# Varying a minibinder against an antitoxin domain

The binder covers a mostly helical surface of its target, an antitoxin Xre/MbcA/ParS-like toxin-binding domain-containing protein from Comamonadaceae. The site takes in the N-terminal tail, the helix that follows it and a neighboring helix, mixing hydrophobic and polar side chains.

Target sequence: MRMTSNQVLTHSALRAGALLGLSHAALAQALGLDQSTASAMEHGLAELQGDTPSGQLALTLIKIYQSLTANVGGDEQACKQWVCSHNTGLVGTPALLMQSEGGLNAVLAYLQSMDAPQGR

Starting binder, 69 residues: SEEEELRRRARRAMRNPENQRLARRMVGSYFGIDPDEIEADPDFLAELMLALSVDPAEQRAMLDRLRPA

Modelled complex:
Amino acid sequence: MRMTSNQVLTHSALRAGALLGLSHAALAQALGLDQSTASAMEHGLAELQGDTPSGQLALTLIKIYQSLTANVGGDEQACKQWVCSHNTGLVGTPALLMQSEGGLNAVLAYLQSMDAPQGR
Amino acid sequence: SEEEELRRRARRAMRNPENQRLARRMVGSYFGIDPDEIEADPDFLAELMLALSVDPAEQRAMLDRLRPA
Repeated sequence: MRMTSNQVLTHSALRAGALLGLSHAALAQALGLDQSTASAMEHGLAELQGDTPSGQLALTLIKIYQSLTANVGGDEQACKQWVCSHNTGLVGTPALLMQSEGGLNAVLAYLQSMDAPQGR
Repeated sequence: SEEEELRRRARRAMRNPENQRLARRMVGSYFGIDPDEIEADPDFLAELMLALSVDPAEQRAMLDRLRPA
């Protein structure tokens, strides 16, 4: 079976959400998708479009996962714990912030600011 | 900007089919997708490959190892 760019994007976003410990509802909210569309995606019946706002949010989510993984040295449970715990620098819980307007970009910017001073 | 420069380098590198094969292996390994099943276009492969290497120094090192376009 061949996977197009949109199918790879969709699979990768679903995988990143799962690795971050986001519920299906939280992931749908973070990507700006209604529940029926998100459910269809999980069952292979729909896909993200890279040239849409939801598709771009999915790329941001993937960058968050990679940046967080780099900061915690690949520890999957540390990633999940970080996402669900209050973060003083963000003044909030990353999982909840990711579901808010502009929140994925804010979380990514925060993680990238942690990388710059130490070169990680 | 450095980010835009690295993006341009990656897109140029993906014009070479050998680099596309390398990118498909990287993406496939990272997300558990058989590389032979990936038919994503070169621009998308470039974007995803860079997203998986967030650190600019790592991105430069990776791009330096790719074949010329």

All structures here are computer models, and every effect on binding is predicted from them rather than measured. Each variant is built on the best design so far, called the parent, and compared with it. Mutations are always in the binder.

## L52F and V54A

L52, in binder helix 3, hydrogen-bonds through its backbone to target Q66, which loop residue V54 also touches. Predicted binding stays put, so the parent stands. F52 reaches target S12 and I62, and A54 meets K63, S67 and Q112, while binder L48 leaves I62 for V8 and L9. The pair seems to redistribute packing without improving it.

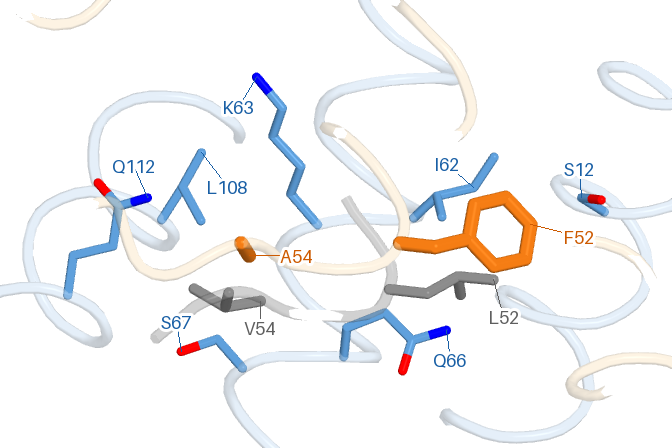
L52F and V54A near target S12, I62, K63, Q66 and Q112, with old side chains gray, new ones orange and target residues blue. These views use one predicted model apiece and draw its polar contacts as dashes; the text goes by what most predictions agree on, which may be fewer bonds.

## V27L

V27, in binder helix 2, grazes target V8. With leucine, the binder is predicted to hold more loosely, and the mutation is dropped. The variant cannot be placed reliably; perhaps leucine's shape fits poorly here.

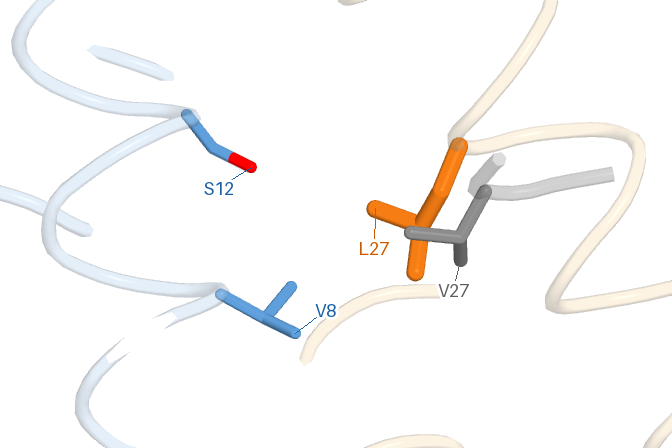
V27L beside target V8 and S12.

## F31Y and A40G

F31, in helix 2, lies against target S12, R15 and I62, its backbone hydrogen-bonded to H11. Loop residue A40 touches target S5. This variant is predicted to perform far worse than the parent, and its position is uncertain. A buried hydroxyl or a floppier loop could each be responsible.

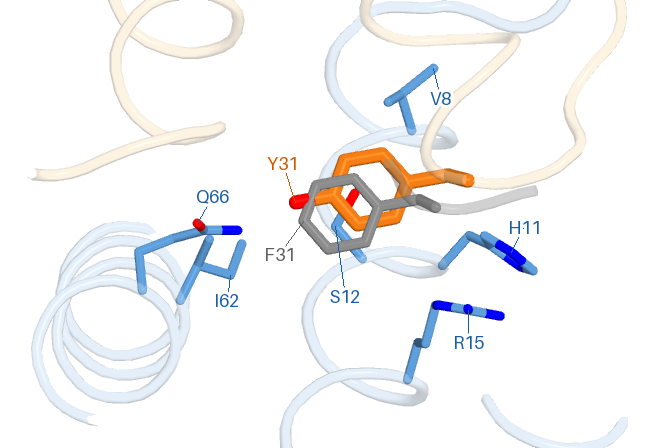
F31Y among target H11, S12, R15 and I62.

## D36E and R67P

Neither loop residue has a consistent partner on the target. The variant keeps its predicted affinity and is not carried forward. E36 hydrogen-bonds through its backbone to target R2, apparently to little effect, while P67 stays out of the interface.

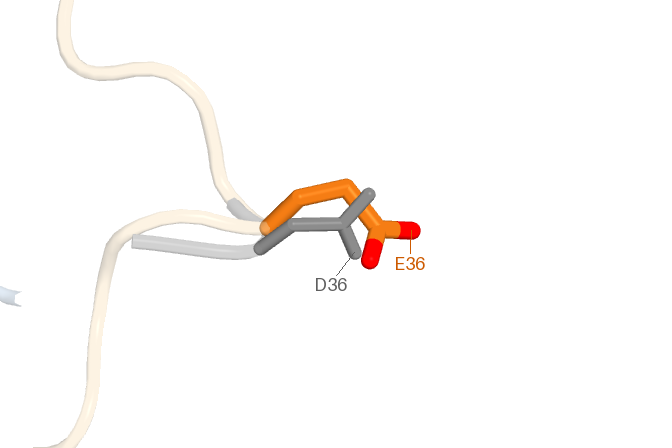
D36E, with no target residue near enough to draw.

## E37D and M62F

Loop residue E37 touches target M1 and pairs backbone to backbone with M3; M62, in binder helix 4, makes no lasting contact. Think of the pair as neutral for predicted binding, leaving the parent unchanged. D37 adds a hydrogen bond to the backbone of target M1, and F62 finds no partner.

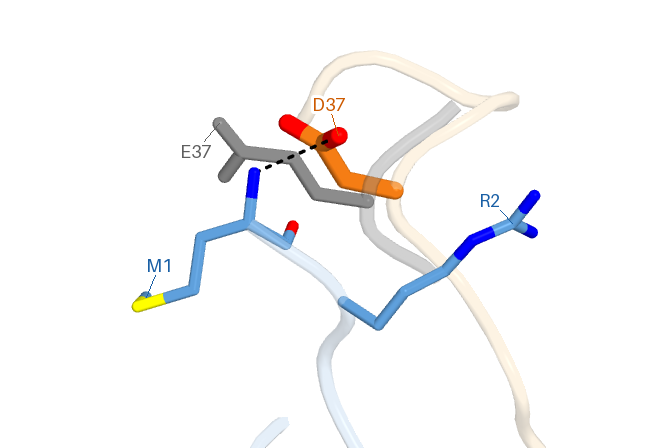
E37D beside target M1 and R2.

## Y30D

Y30, in helix 2, rests on target Y65 and Q66. The modelled complex holds about as tightly as the parent's, and tyrosine stays. D30 hydrogen-bonds to Q66, and binder L52 now leans on that residue too, which may offset the lost aromatic packing.

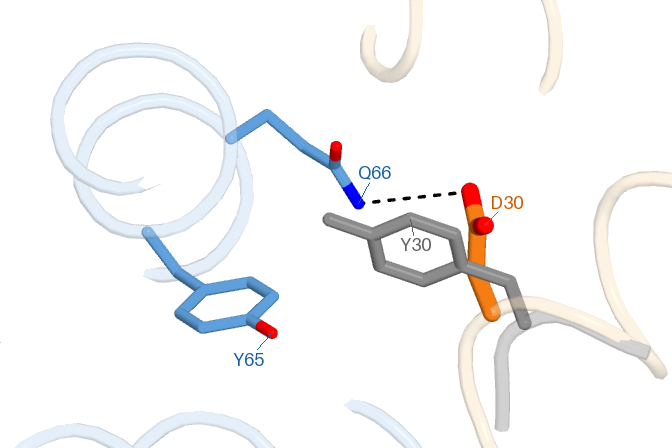
Y30D beside target Y65 and Q66.

## Y30K

Lysine now replaces the same tyrosine that covers target Y65 and Q66. Predicted binding goes up sharply, and this variant becomes the parent. K30 keeps the contact with Y65 while hydrogen-bonding to target Q66 and T69. Lysine probably does two jobs, packing with its long carbon chain and bonding with its amine, whereas aspartate supplies only a bond.

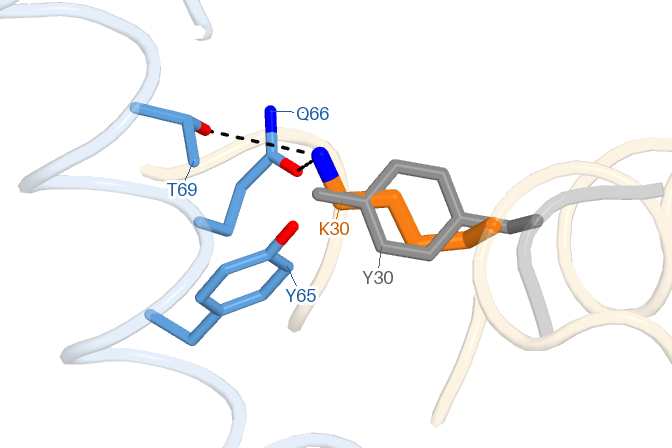
Y30K with target Y65, Q66 and T69.

## F44Y

F44, in helix 3, sits against target S5, V8 and L9. With tyrosine, the binder is expected to hold far more loosely, and no dependable arrangement emerges. The only addition is a hydroxyl, which likely lacks room or a bonding partner on this largely hydrophobic patch.

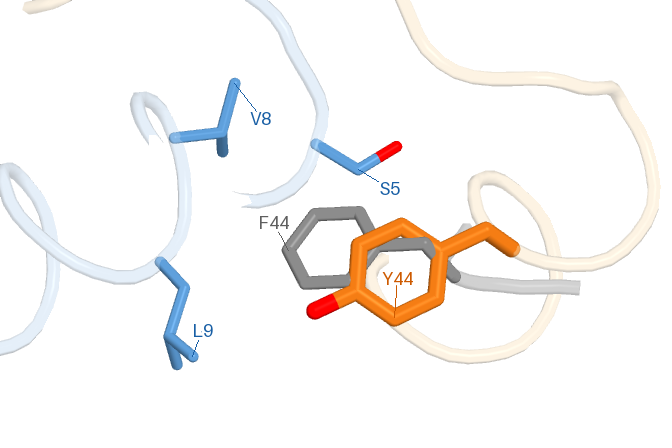
F44Y against target S5, V8 and L9.

## L48F

In the current parent, L48 of helix 3 only brushes target V8, L59 and I62. The variant performs better in the predictions, so L48F joins Y30K in the parent. F48 settles against target S12 and I62, suggesting that the larger ring fills space that leucine leaves open.

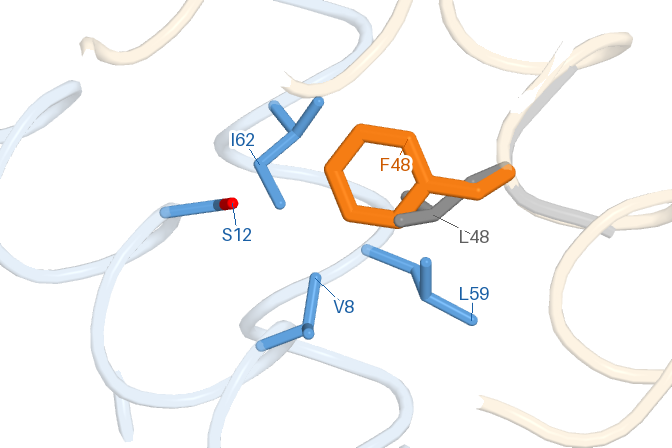
L48F among target V8, S12, L59 and I62.

## F31L and A40L

F31 now contacts target H11, S12, R15, A16, I62 and Y65, while A40 still touches target S5. The variant loses much of its predicted affinity and yields no trustworthy pose. Both variants that replace F31 fare badly, hinting that its ring matters, but both also alter A40, so the cause remains open.

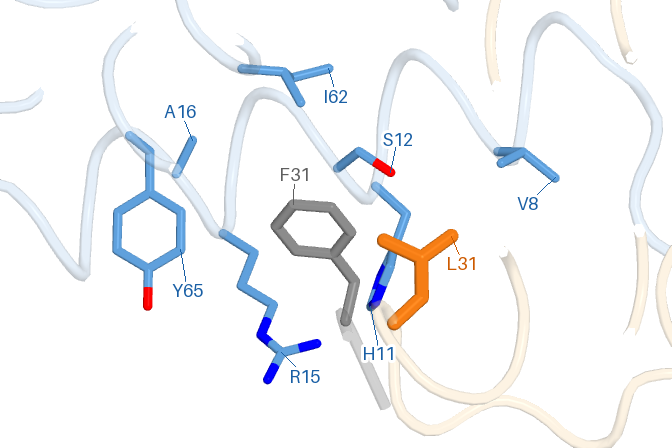
F31L among target H11, S12, R15, A16, I62 and Y65.

## V54S

V54, in the loop after helix 3, leans on target Q66. Serine amounts to a neutral mutation for computed binding and is not kept. S54 only skims target Q112 and D115, so valine's packing appears to contribute little.

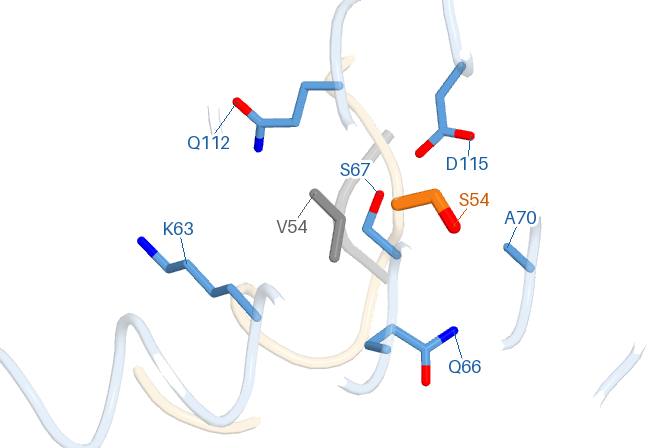
V54S near target Q66, Q112 and D115.

## E39Y

Loop residue E39 lies along target R2, forms a salt bridge with it and pairs with the backbone of M3. The modelled complex is much weaker than the parent's. Y39 preserves the packing and backbone bond but loses the salt bridge. The missing charge is a plausible cause, though the ring's bulk may also count.

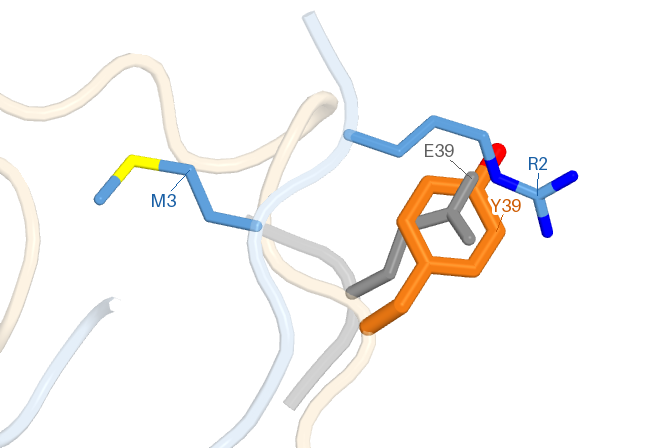
E39Y beside target R2 and M3.

## V27I and E37D

V27 lightly touches target V8, and E37 holds target M1 and the backbone of M3. Predicted binding goes up, and both mutations enter the parent. I27 still only grazes V8, while D37 again adds a hydrogen bond to the M1 backbone. E37D brings no gain in its earlier pairing with M62F, so that bond is not a clear explanation, and neither mutation can take sole credit.

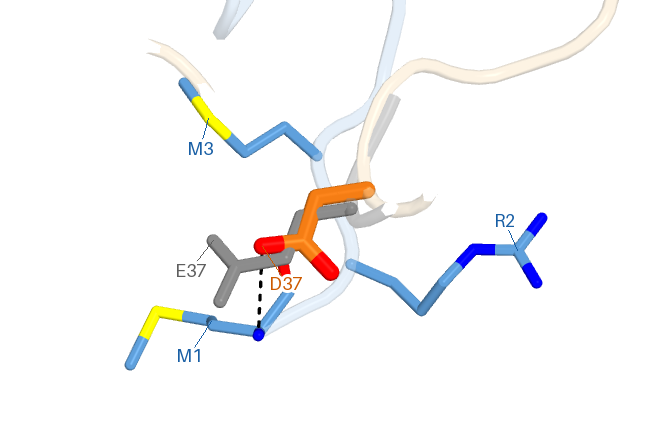
E37D with target M1, R2 and M3.

## D37Y

D37 touches target M1 and hydrogen-bonds to the backbones of M1 and M3. With tyrosine here, the binder is predicted to attach more loosely. Y37 retains the packing and the M3 bond but not the bond to M1, suggesting that a small carboxylate suits the start of the target chain better than a ring.

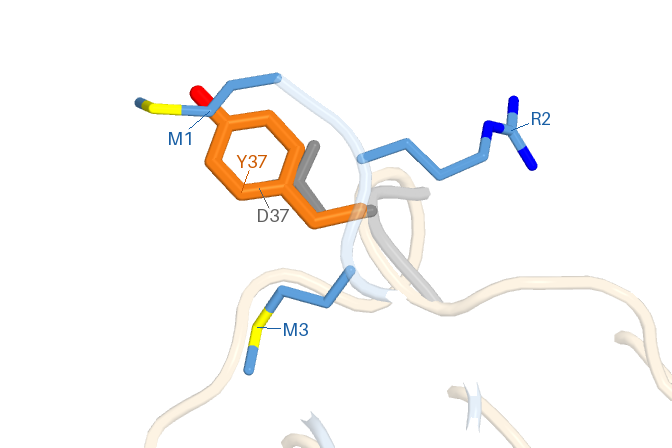
D37Y with target M1, R2 and M3.

## E39A

In this parent, E39 has no salt bridge to target R2. It pairs with the backbone of target M3, touches T4 and hydrogen-bonds to both the side chain and backbone of S5. The alanine variant is computed to perform worse. A39 keeps the M3 and T4 contacts but loses S5. As with tyrosine, the likely cost is the loss of glutamate's polar interactions.

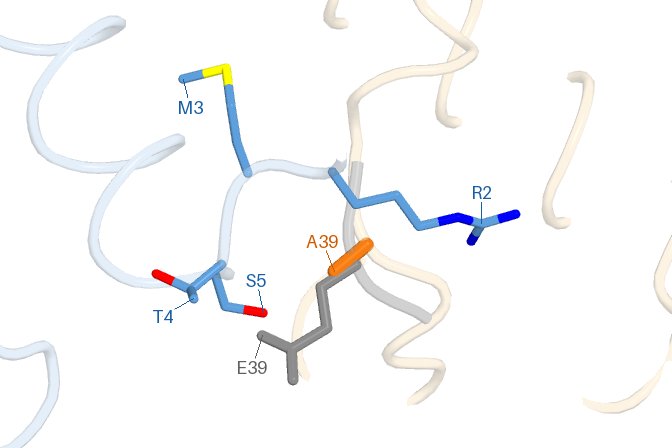
E39A along target R2, M3, T4 and S5.

## F48N

F48 presses on target S12 and I62. The asparagine variant suffers a large loss of predicted affinity, and its placement is unresolved. A small polar amide presumably cannot supply the hydrophobic contact that leucine offers in part and phenylalanine more fully.

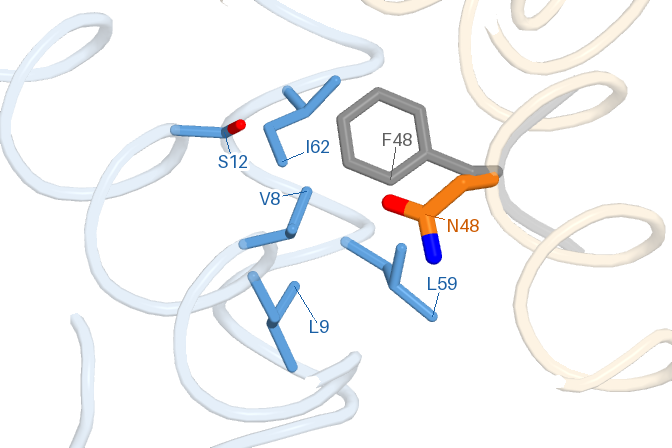
F48N laid onto the parent's pose, near target V8, L9, S12, L59 and I62.

## K30N and I38V

K30 lies against target Y65 and hydrogen-bonds to Q66, while binder loop residue I38 touches target V8. Think of this pair as a major downgrade to predicted binding. N30 keeps the Q66 bond but loses Y65, and V38 still reaches V8. Shortening lysine may be the cause, although the smaller valine could contribute.

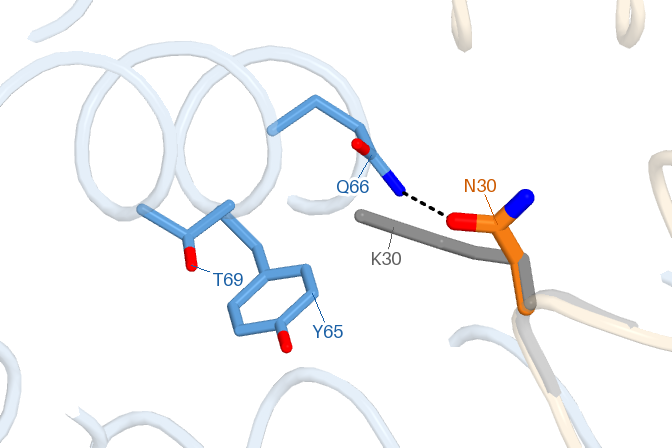
K30N beside target Y65, Q66 and T69.

## The resulting design

The best design carries V27I, Y30K, E37D and L48F. It is predicted to bind far better than the start, and its interface is modelled with confidence.

Final sequence: SEEEELRRRARRAMRNPENQRLARRMIGSKFGIDPDDIEADPDFLAEFMLALSVDPAEQRAMLDRLRPA

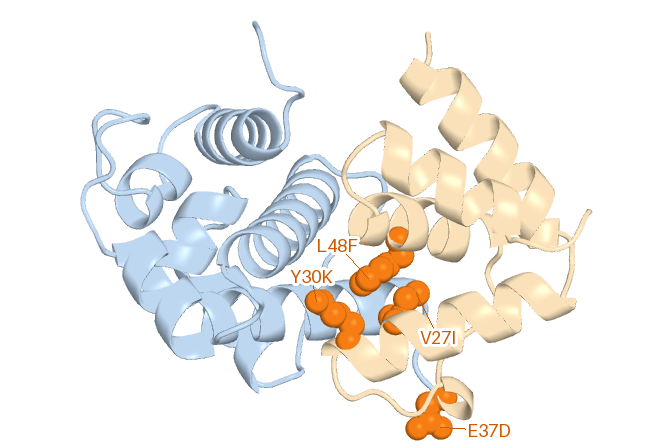
The final complex, with the target pale blue, the binder pale orange and side chains that differ from the start as orange spheres.

## What this target wants

The predictions favor a hydrophobic center made of binder F31, F44 and F48, covering target V8, L9, S12 and I62. Single mutations support phenylalanine over tyrosine at 44, and over leucine or asparagine at 48. The case for F31 rests on its contacts and on paired mutations.

Beside this center, they favor lysine at binder position 30, long enough to lie on target Y65 while bonding to Q66. Along the target's N-terminal tail, they favor a loop that pairs with the M3 backbone and offers acidic side chains, D37 and E39. Isoleucine at 27 is supported only together with D37, and position 54 appears tolerant of small residues.

The predictions argue against polar groups in the center, leucine at 27, tyrosine at 37 and removing the carboxylate at 39.